Side-chain substitutions in a nanobody against Spirosoma thioredoxin

The starting design is a nanobody (VHH) that sits on a thioredoxin from Spirosoma through two of its loops, CDR2 and CDR3. All structures and binding effects here are predictions from computer-built interfaces, not measurements. Residues are numbered sequentially along each chain, not by an antibody scheme.

Target sequence: MNTGRTKRLVPSVTLPVLLTFIPTDDKPYSAVQEMISELQYQLEGKIRVLKIEAAAHPAIVRSFGLQRLPAFILLLQGTELWRQEGMPNTSLLDLLPRNLLPA

Starting nanobody: QVQLVEYGGGSVQAGGYLRLSCVASGSISGIQISGWYRQAPGKERELVASIIDESWTFYADSVKGRFTISRDNAKNTVYLQMNSLKPEDTAVYYCAAYKNGVFVLSYWGQGTQVTVSS

The two are predicted to dock like this:
């Protein structure tokens, strides 16, 4: 029987992480880098971003089954929620499923 | 000033088991242990197992089904359970870590020897 005692909120609202797989020949100020930077700025506190140089980590790229770069994979506690393979036609902010991010 | 220290290496017979741990200490804010690498004599260092975002795991084909990586965030520790060990698993095992934001393995332990005899 729950005694009705309010338990302290567990600080277990884990932020999702966006894995961003960047092609080897990316230039400074490339569209991919700028897109990631804008997303980090706009979604600060709602997601974590992890940039991965794809050529340096082929085993990890392979484990996700990626066939096109750049690629973007949204994970929450090991569960893949969403992915985009290849350069998106619009901003990542428009494509991300905002309903899967914390308020 | 980040230190990674591996524990649990040693000598076992083929078919045996070992459990390695990698403990991070020092200025560890923003540091994530990514997993385990190994280097056998005369060979390149290779990825054994990795853990990303606390629960996404990857294993080299040579260790799948025998090795398990896990994390205890409260202890800043990552483990490698190695079962059904083979002589081919003989190597120095290293853990590695990256800073939040960019997956670059900038932090390495000094390594622990694992020796599996026939």
């Amino acid at each position: 029987m729950n005694t009705g005692r309010t338990k302290r909120l567990v600080p277990s609202v884990t932020l999702p992480v966006l894995l961003t797989f960047i092609p080897t020949d990316d230039k400074p100020y490339s569209a991919v880098q700028e897109m990631i930077s804008e997303l980090q700025y706009q979604l600060e506190g709602k997601i974590r971003v992890l940039k991965i140089e794809a050529a340096a980590h082929p085993a990890i790229v392979r484990s996700f089954g990626l066939q096109r770069l750049p690629a973007f994979i949204l994970l929450l506690q090991g569960t893949e929620l969403w992915r985009q393979e290849g350069m998106p036609n619009t901003s990542l902010l428009d494509l991300l499923p905002r309903n899967l991010l914390p308020a | 000033q980040v230190q990674l220290v591996e524990y649990g290496g040693g000598s076992v017979q083929a078919g045996g088991y070992l459990r390695l741990s990698c403990v991070a200490s020092g200025s560890i804010s923003g540091i994530q242990i990514s997993g385990w690498y190994r280097q056998a004599p005369g060979k390149e260092r290779e990825l054994v197992a990795s853990i990303i975002d606390e629960s996404w795991t990857f294993y080299a084909d040579s260790v799948k089904g025998r090795f398990t990586i896990s994390r205890d965030n409260a202890k800043n520790t990552v483990y490698l359970q190695m079962n059904s060990l083979k002589p081919e698993d003989t190597a120095v095992y290293y853990c590695a870590a990256y800073k939040n934001g960019v997956f670059v393995l900038s932090y390495w332990g000094q390594g622990t020897q694992v020796t599996v005899s026939s």

In CDR2, the binder's Ile52 rests on target Ile60, and its Phe58 lies against Ala59 and Ser63 of the same helix. Binder Trp56 contacts target Phe64, Leu75 and Gly78, while binder Ser55 hydrogen-bonds to the target backbone at Gln77 and Gly78. Binder Asp53 touches target Val17 and forms a salt bridge with Arg48.

CDR3 runs along a target strand. The binder's Gly101 and Phe103 both make backbone-to-backbone hydrogen bonds with target Lys51. Phe103 also packs against target Leu50, Ile52, His57 and Ile60, and its backbone hydrogen-bonds to His57. Binder Tyr98 leans on target Leu50.

Each trial makes a substitution in the binder and is compared with the current lead, the best design so far.

Trial 1. N100T ranks far lower than the starting design. Binder Asn100, in CDR3, has no steady contact with the target, yet with threonine there the complex cannot be modelled with confidence. The contacts do not explain this. Threonine branches close to the backbone and may disfavor a loop shape that asparagine allows.

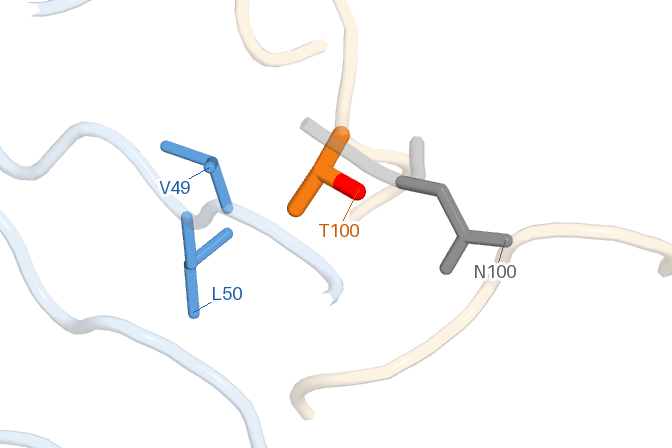
N100T laid onto the earlier design's pose near target Val49 and Leu50, with the old side chain in gray, the new one in orange and target residues in blue. The close-ups each come from a single predicted structure, whose polar contacts are dashed; the text follows the consensus of the predictions, so the two can differ.

Trial 2. F58D is predicted to diminish binding sharply. The ring of binder Phe58 covers Ala59 and Ser63 on the target helix, whereas the aspartate variant finds no reliable pose. A short, charged side chain probably cannot cover that surface, and it would have to shed water with no positive partner to compensate.

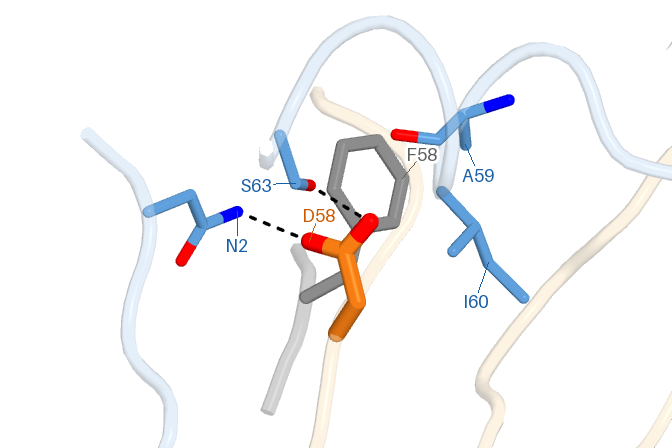
F58D with target Ala59, Ile60 and Ser63.

Trial 3. Y98Q brings a large predicted loss. Binder Tyr98 lays its ring against target Leu50, and with glutamine the placement of the nanobody becomes uncertain. A flexible amide is likely a poor replacement for a broad aromatic face beside a leucine.

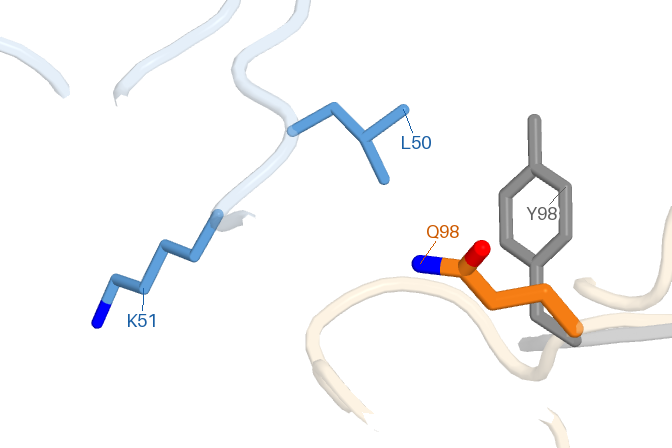
Y98Q laid onto the earlier design's pose, beside target Leu50 and Lys51.

Trial 4. G101F scores below the current lead. Binder Gly101 meets the target only through its backbone hydrogen bond with Lys51. Phenylalanine keeps that bond and adds packing against target Arg48, Val49 and Leu50, so the contacts alone do not account for the loss. The bulky ring may carry a cost in crowding or loop strain that outweighs the extra surface it covers.

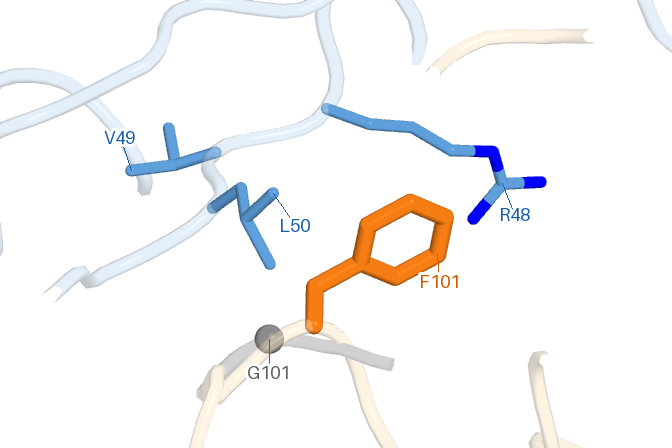
G101F with target Arg48, Val49 and Leu50.

Trial 5. G101D leaves predicted binding about the same. Aspartate preserves the backbone bond with target Lys51, touches Leu50 and forms a salt bridge with Arg48. Exposed salt bridges often yield little, because both charges already interact well with water, and that may be the case here. The current lead keeps Gly101.

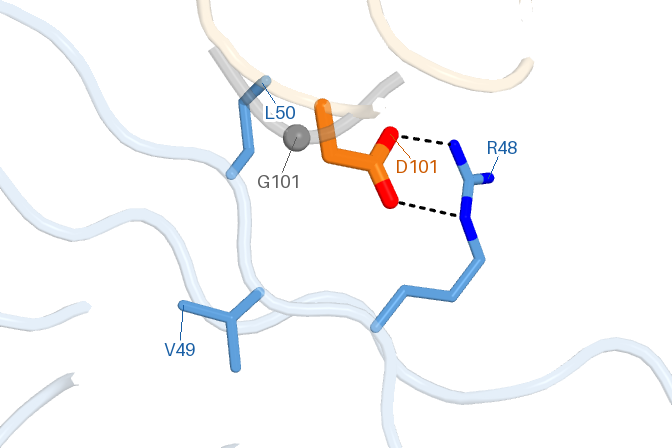
G101D with target Arg48, Val49 and Leu50.

Trial 6. For I52L, the predicted effect is strongly negative. Binder Ile52 packs against target Ile60, but the leucine variant has no dependable docking arrangement. The two side chains are equal in size and similarly hydrophobic, differing in where they branch, which suggests that shape matters at this position.

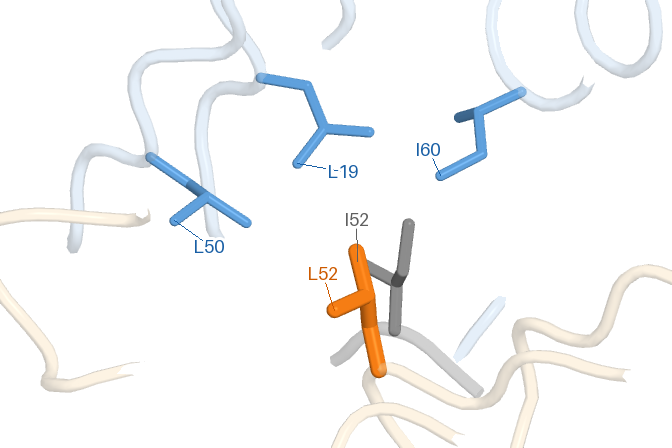
I52L laid onto the earlier design's pose, near target Leu19, Leu50 and Ile60.

Trial 7. F103I scores far below the current lead. Binder Phe103 reaches target Leu50, Ile52, His57 and Ile60, while its backbone bonds to Lys51 and His57. With isoleucine, no convincing pose emerges. The smaller, branched side chain presumably cannot span the patch that the flat ring covers.

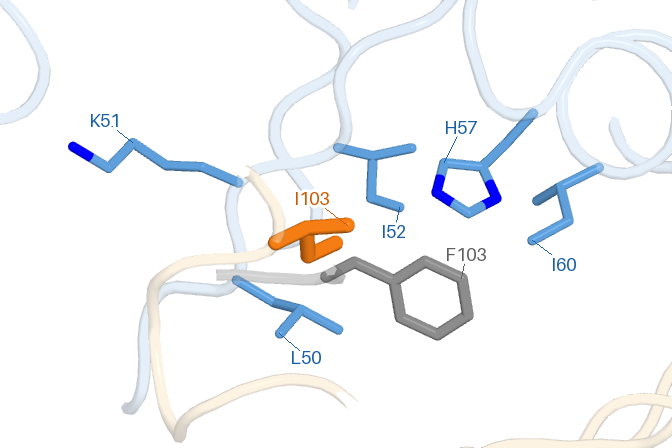
F103I among target Leu50, Lys51, Ile52, His57 and Ile60.

Trial 8. Y98R ranks much lower. In place of the tyrosine's contact with target Leu50, there is again an interface too uncertain to read. Arginine is long, but it is also flexible and charged. Together with Y98Q, this suggests that the starting design depends on the ring at binder position 98.

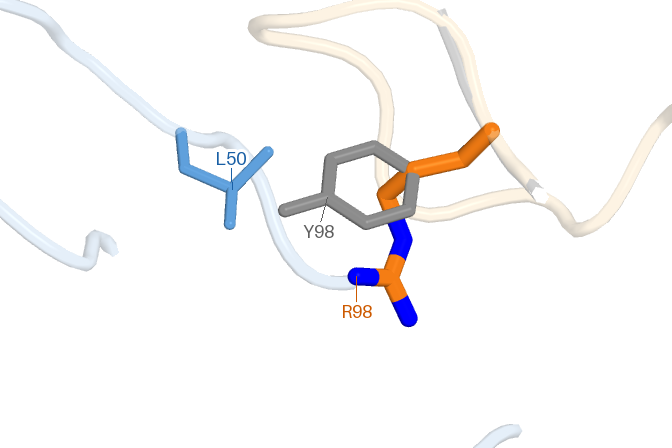
Y98R laid onto the earlier design's pose, next to target Leu50.

Trial 9. I52V gives a large predicted loss. Valine keeps isoleucine's branch point but is one carbon shorter, so it may fall short of target Ile60, although the pose is too doubtful to confirm this. With leucine also faring badly, binder position 52 appears to need both the length and the branching of isoleucine.

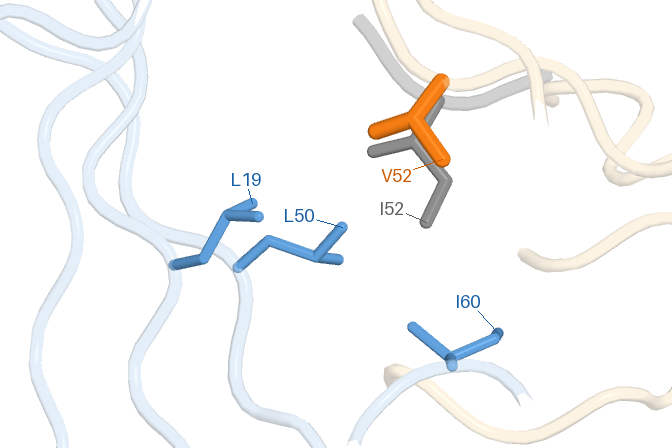
I52V laid onto the earlier design's pose, near target Leu19, Leu50 and Ile60.

Trial 10. V102I scores about level with the current lead. Binder Val102 only grazes target Leu50 and Lys51, and isoleucine does the same. The added carbon seems to find nothing useful to fill, and the substitution is not carried forward.

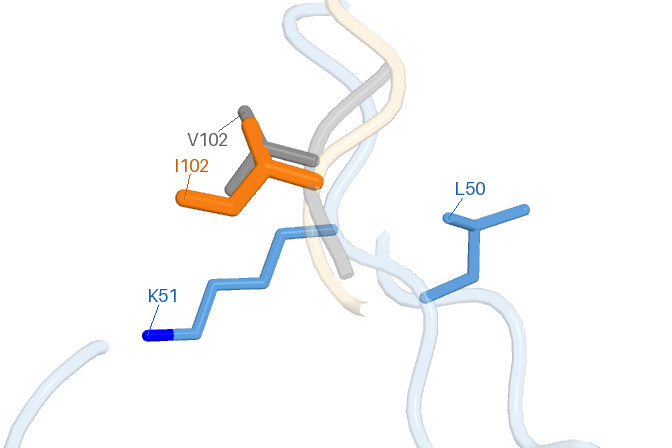
V102I beside target Leu50 and Lys51.

Trial 11. F103W is predicted to diminish binding. Tryptophan keeps an aromatic face, but the phenylalanine's contacts around target Leu50, Ile52, His57 and Ile60 give way to an uncertain pose. The loss is milder than with isoleucine. One reading is that binder position 103 favors a ring, and that a double ring is too large to fit well.

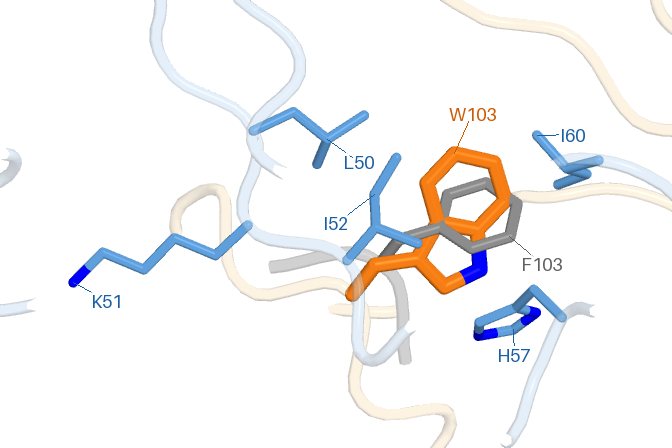
F103W among target Leu50, Lys51, Ile52, His57 and Ile60.

Trial 12. D53Q ranks lower. Glutamine still touches target Val17, but it lacks the charge that lets binder Asp53 form a salt bridge with Arg48. The pose also shifts, moving binder Ile52 off target Ile60 and onto Leu50. The salt bridge may therefore help hold CDR2 in position.

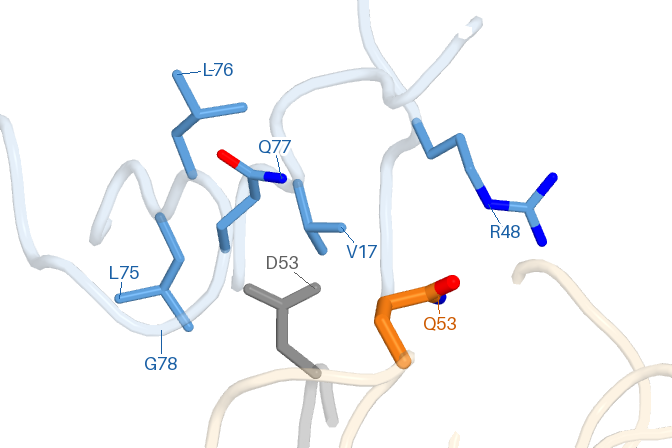
D53Q with target Val17, Arg48 and the stretch from Leu75 to Gly78.

Trial 13. V104G is predicted to boost binding, and it becomes the current lead. Binder Val104 has no steady target contact, whereas the backbone of Gly104 hydrogen-bonds to target Glu53. The nanobody shifts and brings in CDR1: its Gln32 hydrogen-bonds to target Arg48 and packs on Leu50, and its Ile33 meets target Ile52. In exchange, binder Asp53 leaves target Val17, binder Ser55 loses its bond to the Gly78 backbone, and binder Tyr98 leaves Leu50. Removing the branched side chain plausibly gives CDR3 the freedom to settle differently along the strand.

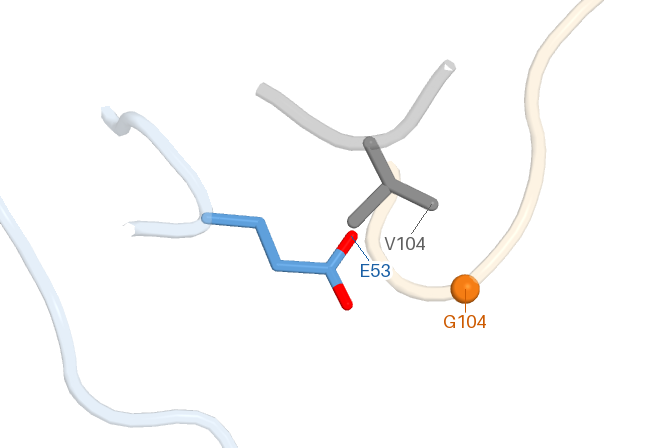
V104G near target Glu53, with the old binder laid onto the new pose.

Trial 14. G101D, now made alongside Gly104, has a strongly negative predicted effect. Where glycine makes a backbone hydrogen bond with target Lys51, aspartate only brushes that residue, and the salt bridge of trial 5 does not appear. Binder Gln32 also loses its bond to target Arg48, and binder Phe103 loses contact with target Ile52. The shifted pose seems less able to accommodate aspartate here. A substitution that is neutral in one design can be costly in a close relative.

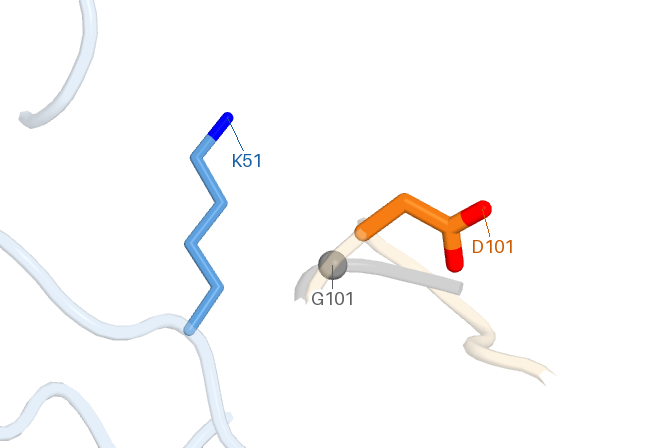
G101D beside target Lys51.

Trial 15. F58Y scores above the current lead and takes its place, with Gly104 retained. In the shifted pose, binder Phe58 contacts target Ile60, Ser63 and Phe64. Tyrosine lies against Ala59 and Ser63 instead, and binder Trp56 gains a contact with target Ile60. No hydrogen bond from the new hydroxyl is evident, so the gain may come from how the two aromatic residues share the helix surface. Unlike aspartate, tyrosine adds polarity while keeping the ring.

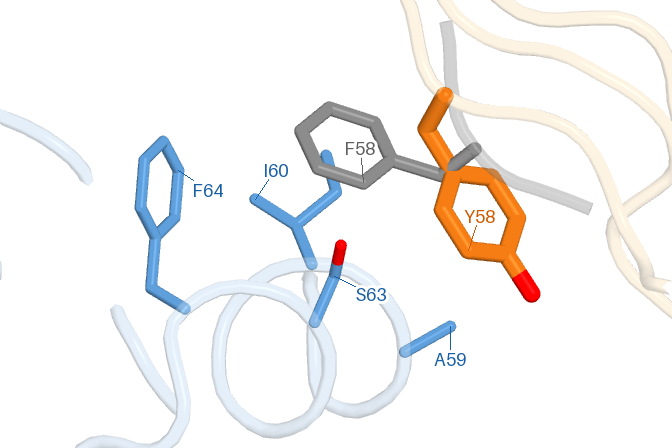
F58Y with target Ala59, Ile60, Ser63 and Phe64.

Trial 16. F103I, made in the design carrying V104G + F58Y, ranks far lower. Binder Phe103 now packs against target Ile22, Lys51, Ile52 and Glu53, and isoleucine retains only the Glu53 contact. Binder Gly101 also loses its backbone bond with target Lys51, and binder Ser55 comes away from target Gln77. The phenyl ring appears to steady the wider interface, even though its neighbors have changed since trial 7.

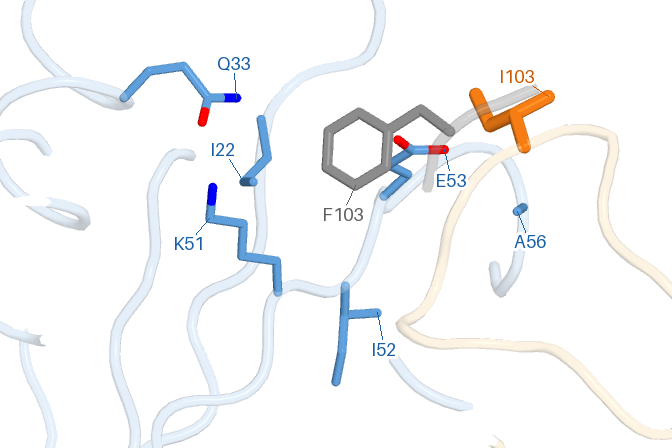
F103I with target Ile22, Lys51, Ile52 and Glu53.

Trial 17. N100T produces a large predicted loss against the current lead. Binder Asn100 now hydrogen-bonds to the target backbone at Val49 and Lys51 and packs on Leu50. Threonine keeps only the packing. Binder Tyr98 gains a bond to the backbone of target Glu53, but binder Phe103 loses target Ile22, Lys51 and Ile52. The asparagine amide, which can both donate and accept hydrogen bonds, suits an exposed strand edge. Since threonine also fares badly in trial 1, where those bonds are absent, loop shape may contribute too.

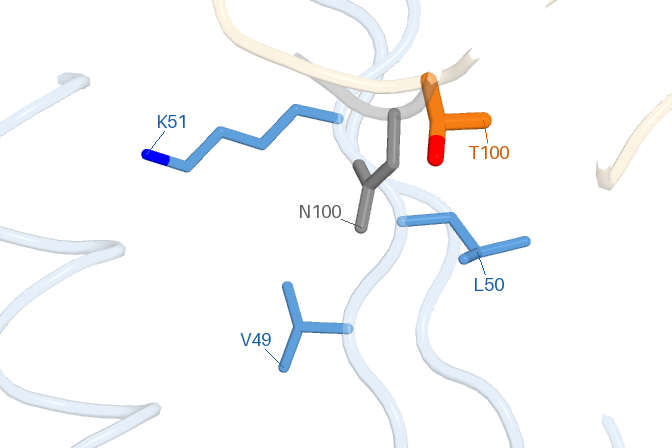
N100T with target Val49, Leu50 and Lys51.

The best design overall carries V104G + F58Y. It ranks far higher than the starting design, and its predicted interface is moderately confident.

Final nanobody: QVQLVEYGGGSVQAGGYLRLSCVASGSISGIQISGWYRQAPGKERELVASIIDESWTYYADSVKGRFTISRDNAKNTVYLQMNSLKPEDTAVYYCAAYKNGVFGLSYWGQGTQVTVSS

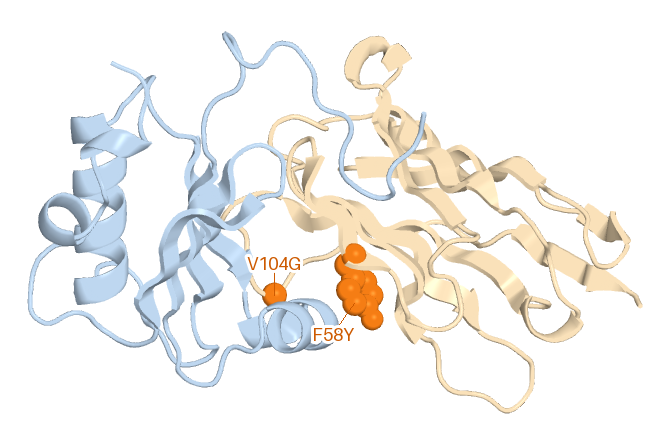
The whole final complex, with the target in pale blue, the binder in pale orange and the side chains that differ from the start as orange spheres.

The predictions favor a binder that engages two neighboring surfaces of this thioredoxin. The first is the strand from Arg48 to Glu53, which offers hydrogen bonds. On the binder, it is best served by asparagine at 100 and glycines at 101 and 104, with phenylalanine at 103 packing against target Ile22 and Lys51 to Glu53. Target Arg48 pairs with the negative charge of binder Asp53 and also bonds to binder Gln32.

The second is the largely hydrophobic surface around the target's Ala59 to Phe64 helix. Here the predictions favor isoleucine at binder position 52, against target Leu19 and Ile60, and an aromatic ring at 58, with tyrosine the best of those tried. Binder Trp56 and the framework residue Leu47 also pack here, though neither is varied. Binder Tyr98, which ends up against target His57, is preferred over glutamine or arginine in the starting pose.

The changes to avoid in the binder are trading the rings at 58 or 98 for charged or flexible polar side chains, resizing Phe103, reshaping Ile52, removing the charge of Asp53, and placing threonine at 100 or a side chain at 101. Added contacts do not by themselves improve predicted binding, and a substitution needs to be judged again whenever the pose moves.